A tryptophan on a loop marks this site, alongside strands bearing isoleucine, methionine and tyrosine and a helix that mixes hydrophobic and charged side chains. The target is a glyoxalase/fosfomycin resistance/dioxygenase domain-containing protein from Staphylococcaceae, and the binder is a 74-residue minibinder. All structures and outcomes here are computed, and nothing is measured.

Target sequence: MIKAVQYFNYSNALEALEFYEKNFDAVINTKIMASDPKFAAGLDEMGMSAEDAETFVMNAEFEVLGQRFMASSTWQHKDIDNSGAIITFVFDSNNEEELNAVTNLYNKAVEAGCRVDMKLGPTEWTRYFASFKDPYSINWMISGE

Starting binder: SRAELEAAIQQTRDFIQRNYDAIPDLQAQLRAVAEMGPSEATEARTADLRDQLMVAQLNYMMANSRLEKLLDKR

Here is the predicted structure of the unmutated complex.
Amino acid sequence: MIKAVQYFNYSNALEALEFYEKNFDAVINTKIMASDPKFAAGLDEMGMSAEDAETFVMNAEFEVLGQRFMASSTWQHKDIDNSGAIITFVFDSNNEEELNAVTNLYNKAVEAGCRVDMKLGPTEWTRYFASFKDPYSINWMISGE
Amino acid sequence: SRAELEAAIQQTRDFIQRNYDAIPDLQAQLRAVAEMGPSEATEARTADLRDQLMVAQLNYMMANSRLEKLLDKR
Repeated sequence: MIKAVQYFNYSNALEALEFYEKNFDAVINTKIMASDPKFAAGLDEMGMSAEDAETFVMNAEFEVLGQRFMASSTWQHKDIDNSGAIITFVFDSNNEEELNAVTNLYNKAVEAGCRVDMKLGPTEWTRYFASFKDPYSINWMISGE
Repeated sequence: SRAELEAAIQQTRDFIQRNYDAIPDLQAQLRAVAEMGPSEATEARTADLRDQLMVAQLNYMMANSRLEKLLDKR
């Protein structure tokens, strides 16, 4: 089966992953660091010092609400513009377990200081909708069906 | 400097090419080991080849990302 997976690029992917693990209850399934000795021979050719490699994520896979994401560090330290891309968790409004899971995610995101653009609550098209932006520039939405 | 930027660009291109060329060779080696059937030796060789393939693939991807940023600075 063909699957689509969101791949995030971060200026500091290691910090972003730690934030998601702590605040979104993310499960980090794979985290491949440039500091792994398997990459040592190539670091000079990528212009990366051993010190920089300690915090550079070559590739990571993590889960939030059972959904899989990929991530890596980027060479760009400027602001990354994700304003046109949004991750939306669509859930069954009548499923208590799913409602509890998305409500917990929203509450933890608020407590972690994410910018809330729409508080979790009813809209004209759904009983449960929220939108927020995390400190690493990713836009998130929760939307009940 | 400009001279340092151009040298970095060329170094990155060469690194990309070496990792790109390594991938089909490693895949061929994996197929050859698979034809030999399971044993302790073939399992160890397969694991090693899979690690090398992973390294080449990630080097290729990240070096391409670096090249894009270097070209933006030209």

At the start, binder helix 1 places Gln11, Phe15 and Arg18 around target Glu45. Helix 2 supplies the rest of the interface, running from target Lys38 and Ile32, across Phe39 and Met58, to Trp75. Each mutant is built on and compared with the incumbent, the best design so far.

The first mutant combines p.Gln11Tyr, p.Phe15Met and p.Ser65Lys, and scores far below the starting design. Before the swaps, binder Gln11 rests against target Glu45, binder Phe15 covers target Gly42, Glu45 and Met46, and binder Ser65 only grazes target Thr74 and Trp75. The mutant cannot be placed reliably on the target, so its contacts are unknown and no single swap takes the blame.

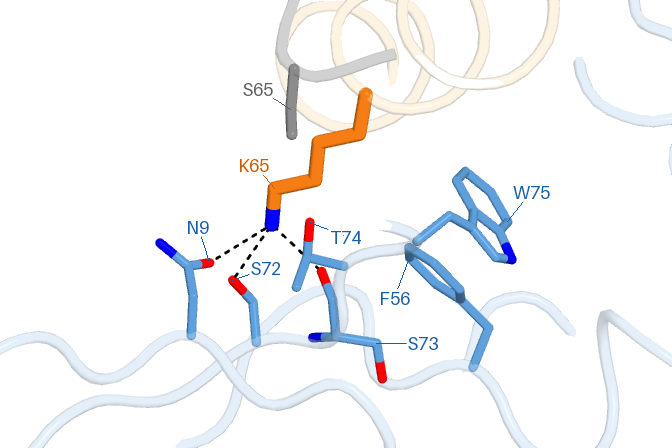
The p.Ser65Lys swap near target Thr74 and Trp75, with the old side chain in gray, the new one in orange and target residues in blue. Here and below, any dashes link polar atoms that lie close in one sampled model; the description keeps to bonds found in a majority of the models.

The swap p.Leu58Pro is predicted to impair binding severely. Binder Leu58 sits in helix 2, against target Ile32, Phe39, Met58 and Asn59, and with proline there no dependable complex emerges. Proline lacks the backbone NH that a helix uses for hydrogen bonding, so it probably distorts the helix as well as removing hydrophobic bulk.

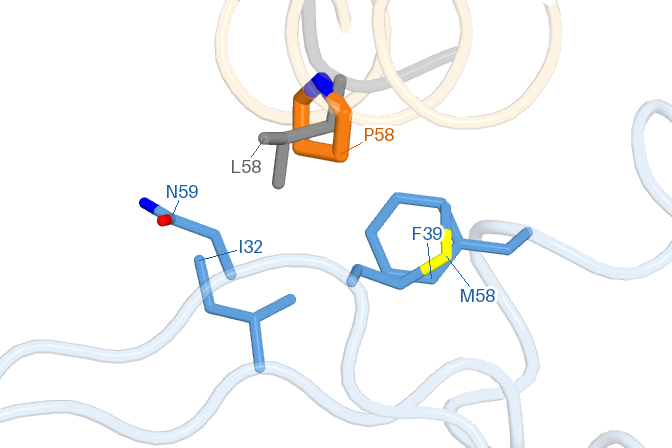
The p.Leu58Pro swap among target Ile32, Phe39, Met58 and Asn59.

With p.Phe15Met alone, the modelled interaction gets much weaker. The binder's placement is again uncertain, so this swap is enough to reproduce the kind of loss seen in the first mutant. Target Gly42 has no side chain, and a flat, rigid ring plausibly covers the surface between it, Glu45 and Met46 better than flexible methionine can.

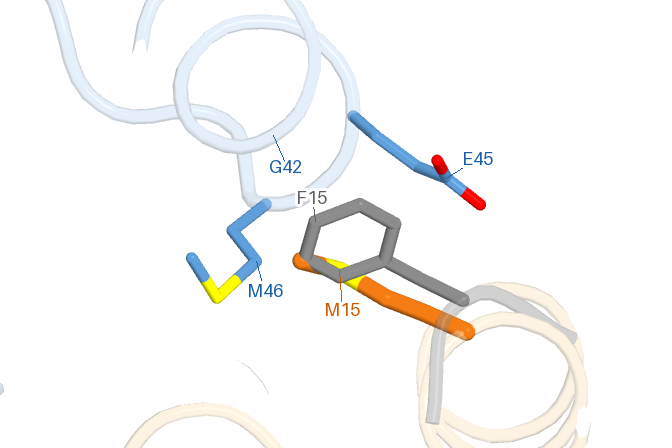
The p.Phe15Met swap beside target Gly42, Glu45 and Met46.

Together, p.Gln11Lys and p.Ser65Asp are predicted to strengthen binding. Binder Lys11 lies against target Glu45 much as glutamine does, now offering a complementary charge. Where serine hardly reaches the target loop, binder Asp65 settles against Thr74 and Trp75, hydrogen bonding to Thr74 and to the Trp75 backbone. These bonds make aspartate the likelier contributor, although neither swap is tested alone. Both pass into the new incumbent.

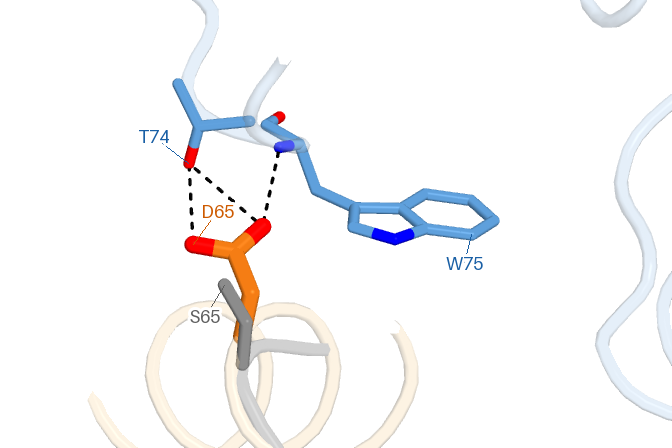
The p.Ser65Asp swap at target Thr74 and Trp75.

A mutant carrying p.Thr12Ser, p.Phe15His and p.Asp65Pro scores far below the incumbent. Binder Thr12 has no lasting contact with the target to lose. Histidine makes position 15 smaller and more polar, while proline removes the carboxylate that holds the target loop and may bend helix 2. Either could be costly, but there is no trustworthy bound structure to inspect.

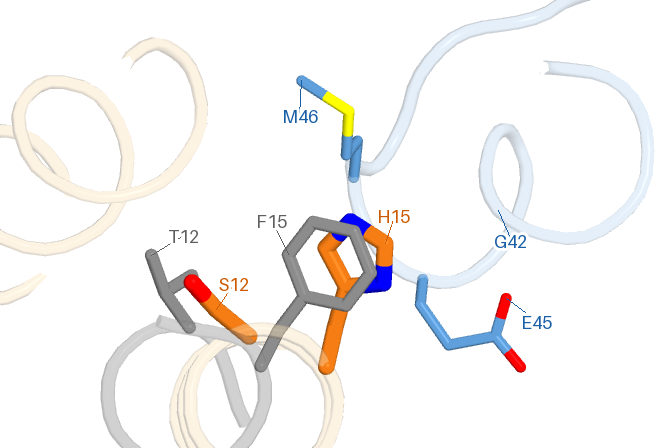
The p.Phe15His and p.Thr12Ser swaps, with target Gly42, Glu45 and Met46.

The pair p.Leu58Asp and p.Asp65Asn is predicted to weaken binding. Binder Asn65 keeps the loop contacts of aspartate, and the backbone of binder Met62 gains a hydrogen bond to target Trp75. Binder Asp58 still meets target Phe39 and Met58 but loses Ile32 and Asn59. Suspicion therefore falls on position 58, where a short, charged side chain now sits among hydrophobic neighbours.

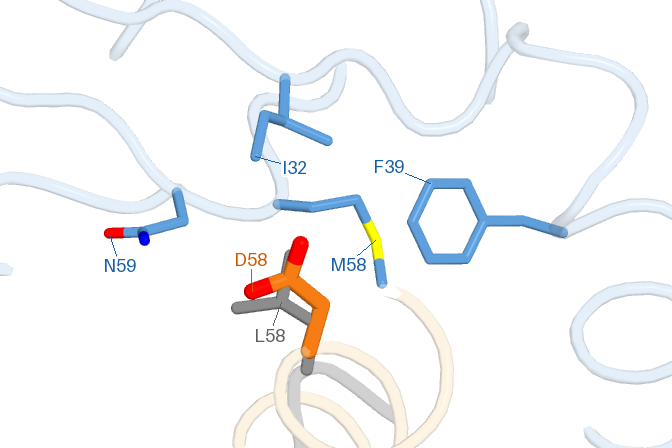
The p.Leu58Asp swap facing target Ile32, Phe39, Met58 and Asn59.

With p.Arg18Glu and p.Met54Trp, the modelled interaction gets far weaker. Binder Arg18 forms a salt bridge with target Glu45, whereas glutamate finds no stable partner and may be repelled. Binder Trp54 touches target Ile32 just as methionine does, so its bulk adds no new partner, and binder Met62 loses its packing against target Trp75. The charge reversal is a plausible cause, though it is not isolated.

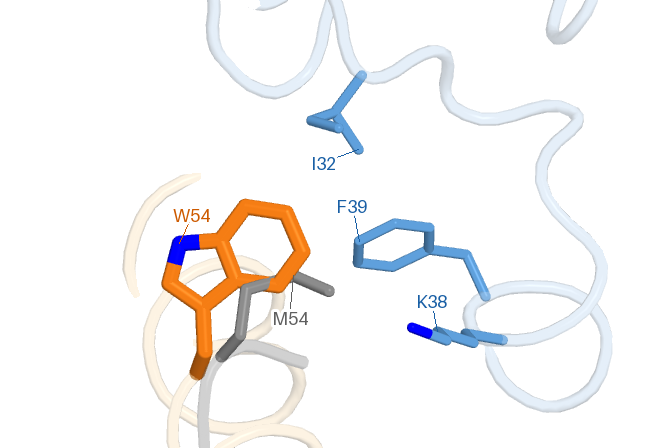
The p.Met54Trp swap near target Ile32, Lys38 and Phe39.

Combining p.Arg18Tyr with p.Asp65Glu is predicted to impair binding greatly. Binder Tyr18 gives up the salt bridge to target Glu45 and makes no steady contact in its place. Binder Glu65 still hydrogen bonds to target Thr74 and lies against the loop, but misses the Trp75 backbone, perhaps because its extra methylene shifts the carboxylate. Both helices lose polar contact, and their shares of the damage cannot be separated.

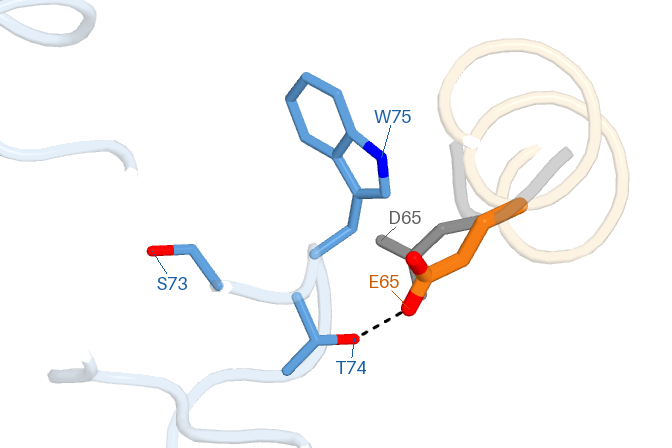
The p.Asp65Glu swap alongside target Ser73, Thr74 and Trp75.

The single swap p.Lys69Tyr scores above the incumbent. Near the end of helix 2, binder Lys69 touches target Trp75 and Gln76, while tyrosine engages only Trp75. The gain presumably reflects the quality of that contact, since an aromatic ring offers the indole a broader, more rigid surface than lysine does. Tyr69 is carried forward with Lys11 and Asp65.

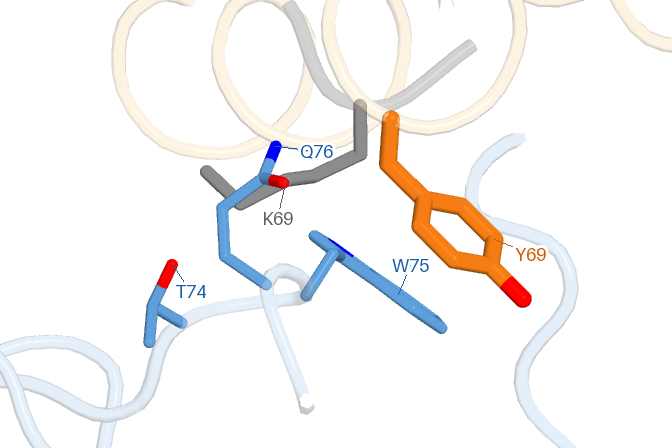
The p.Lys69Tyr swap by target Thr74, Trp75 and Gln76.

The swaps p.Met61Lys, p.Met62Gln and p.Asp65Phe are together predicted to weaken binding. Binder Met61 only brushes target Tyr7, whereas lysine hydrogen bonds to target Tyr7 and Asn59. Binder Gln62 retains methionine's packing against target Phe56 and Met58, adds hydrogen bonds to target Ser72 and the Met58 backbone, and bonds through its own backbone to target Trp75. Binder Phe65, however, loses the loop hydrogen bonds and merely skims the surface. That loss seems to outweigh the new bonds.

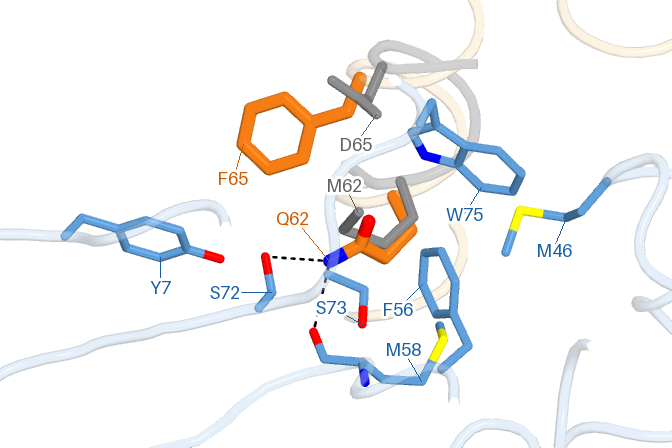
The p.Met62Gln and p.Asp65Phe swaps, with target Tyr7, Phe56, Met58, Ser72 and Trp75.

The mutant with p.Phe15Tyr, p.Leu58Val and p.Asn59Val scores below the incumbent. Binder Tyr15 keeps target Glu45 and Met46 but leaves Gly42, and the shorter binder Val58 no longer reaches target Ile32 or Asn59. Binder Val59 firms up a faint contact with target Phe39, and binder Met62 now touches target Ser72. These additions apparently do not repay the thinner packing at positions 15 and 58.

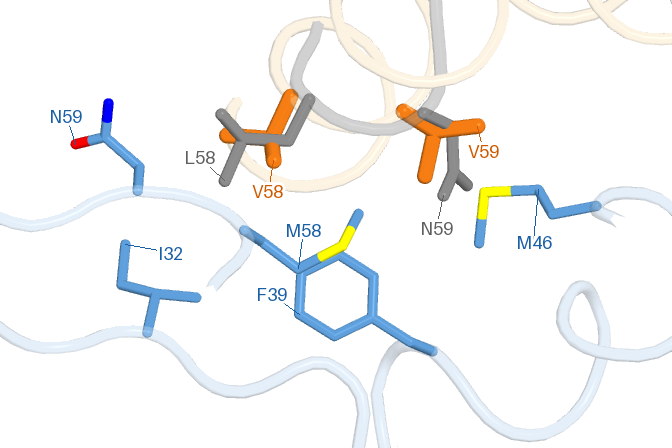
The p.Leu58Val and p.Asn59Val swaps amid target Ile32, Phe39, Met46, Met58 and Asn59.

On its own, p.Asn59Phe leaves predicted binding about unchanged. The binder's asparagine is only fleetingly near target Phe39, Met46 and Met58, while phenylalanine nestles against Phe39, Gly42, Leu43 and Met58. Binder Met54 also picks up target Phe39, and binder Met61 target Tyr7. The contacts do not explain why this fuller packing brings no gain, and the incumbent stays.

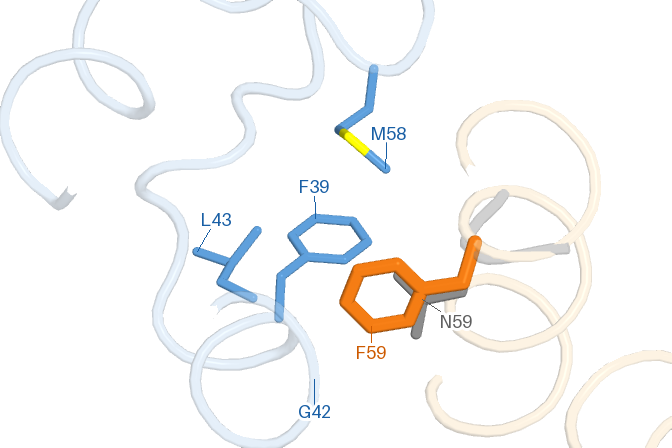
The p.Asn59Phe swap against target Phe39, Gly42, Leu43 and Met58.

With p.Leu58Ile, p.Asp65Glu and p.Glu68Asn, the modelled interaction gets weaker. Binder Ile58 keeps leucine's hydrophobic partners but loses target Asn59. Binder Glu65 makes no loop hydrogen bonds this time and scarcely reaches target Trp75, while position 68 loses a marginal contact with target Gln76. New packing of binder Asn59 against target Phe39 and binder Met62 against target Ser72 does not compensate. The lost bonds again suggest that length matters at position 65.

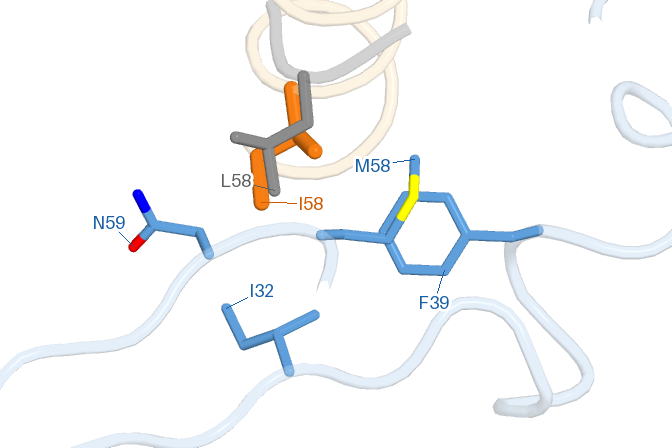
The p.Leu58Ile swap next to target Ile32, Phe39, Met58 and Asn59.

The combination of p.Asn59Phe, p.Met61Lys and p.Met62Gln is predicted to improve binding. Binder Phe59 fills the space by target Phe39, Gly42, Met46 and Met58, and binder Lys61 lies along target Tyr7 and hydrogen bonds to Ser72. Binder Gln62 stays against target Phe56 and Met58 while its amide bonds to Ser72 and the backbones of Met58 and Ser73. Elsewhere, binder Met54 gains target Phe39, and binder Asp51 loses its salt bridge to target Lys38.

All of these swaps enter the incumbent. Phe59 alone is neutral, and Lys61 with Gln62 scores lower when Asp65 is also replaced. The inference is that the polar pair helps when Asp65 remains, possibly with support from Phe59.

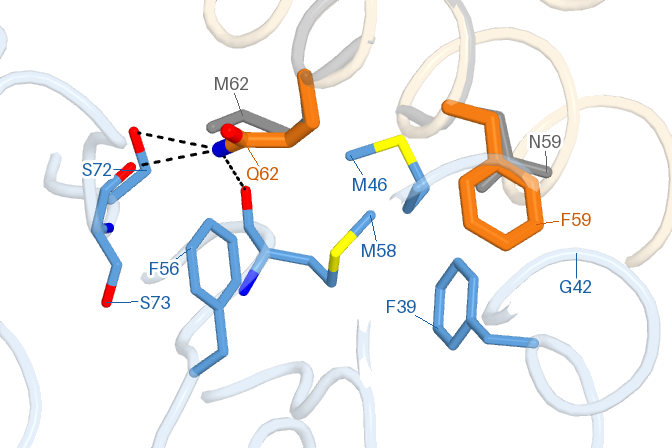
The p.Met62Gln and p.Asn59Phe swaps, with target Phe39, Gly42, Met46, Phe56, Met58, Ser72 and Ser73.

The swap p.Asp72Glu scores about level with the incumbent. Binder Asp72 hovers at the edge of target Gln76, and the longer glutamate forms a salt bridge with target Lys78. An ion pair at the rim may be worth little because water competes for both charges. The swap is not kept.

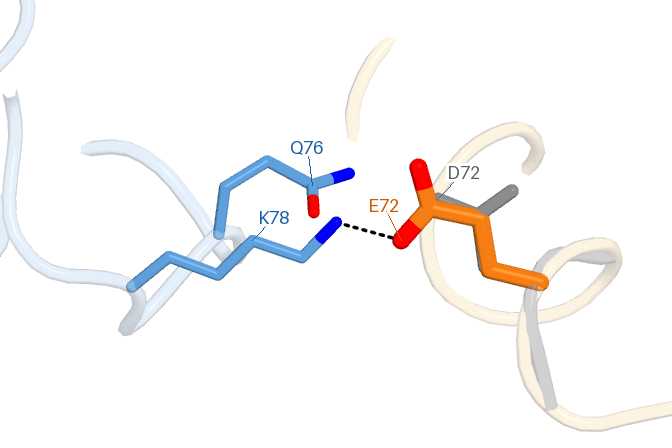
The p.Asp72Glu swap near target Gln76 and Lys78.

A mutant bearing p.Phe59Leu, p.Lys61Arg and p.Glu68Gly is predicted to impair binding. Binder Leu59 holds target Phe39 and Met46 but loses Gly42 and Met58, and binder Arg61 hydrogen bonds to target Tyr7 instead of Ser72. Binder Gln62 loses its bond to the target Ser73 backbone and binder Met54 leaves target Phe39, although binder Asp51 regains its salt bridge. Binder Gly68 remains marginal to target Gln76 but may loosen helix 2. The cost could be spread over all of these swaps.

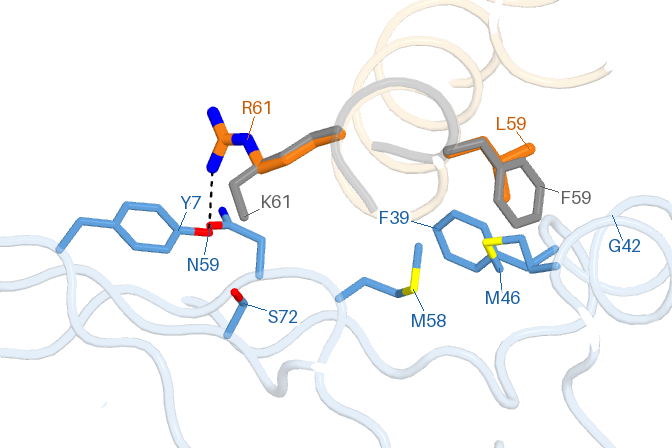
The p.Phe59Leu and p.Lys61Arg swaps, with target Tyr7, Phe39, Gly42, Met46, Met58 and Ser72.

The best design overall carries p.Gln11Lys, p.Asn59Phe, p.Met61Lys, p.Met62Gln, p.Ser65Asp and p.Lys69Tyr. It scores far above the starting binder, and its interface is predicted with confidence.

Final binder: SRAELEAAIQKTRDFIQRNYDAIPDLQAQLRAVAEMGPSEATEARTADLRDQLMVAQLFYKQANDRLEYLLDKR

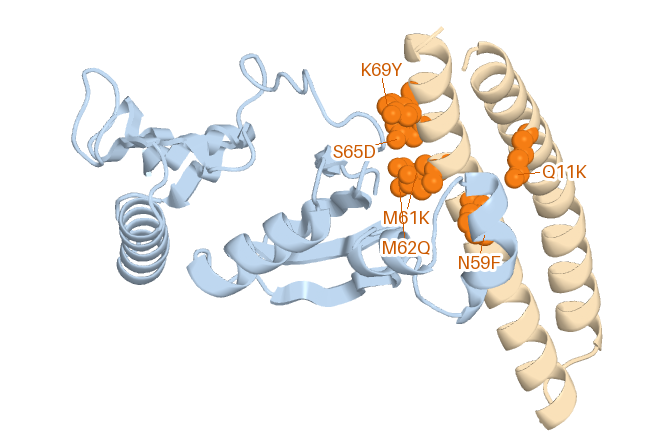
The whole final complex, with the target in pale blue, the binder in pale orange and side chains that differ from the start as orange spheres.

Against this target, the predictions favor a hydrophobic centre with closely fitted polar contacts beside it. Binder Leu58, flanked by Met54, Val55 and Phe59, covers the target patch of Ile32, Phe39 and Met58. On helix 1 they favor Phe15 over target Gly42 and Met46, with positive side chains nearby: in the final model, binder Arg18 pairs with target Glu45 and binder Lys11 with target Asp44. Toward the target's Ser72 to Trp75 stretch, they favor binder Lys61 and Gln62 as hydrogen-bonding partners (in combination with Phe59), a short acceptor such as aspartate at 65, and an aromatic ring at 69, which shares target Trp75 with the unchanged binder Arg66.

The clearest things to avoid are methionine at binder position 15 and proline at 58. Combined mutants also argue against other replacements of Phe15 or Leu58, removing the positive charge at 18, and longer or bulkier side chains at 65. Added contacts alone, whether extra packing or a salt bridge at the rim, do not ensure stronger predicted binding.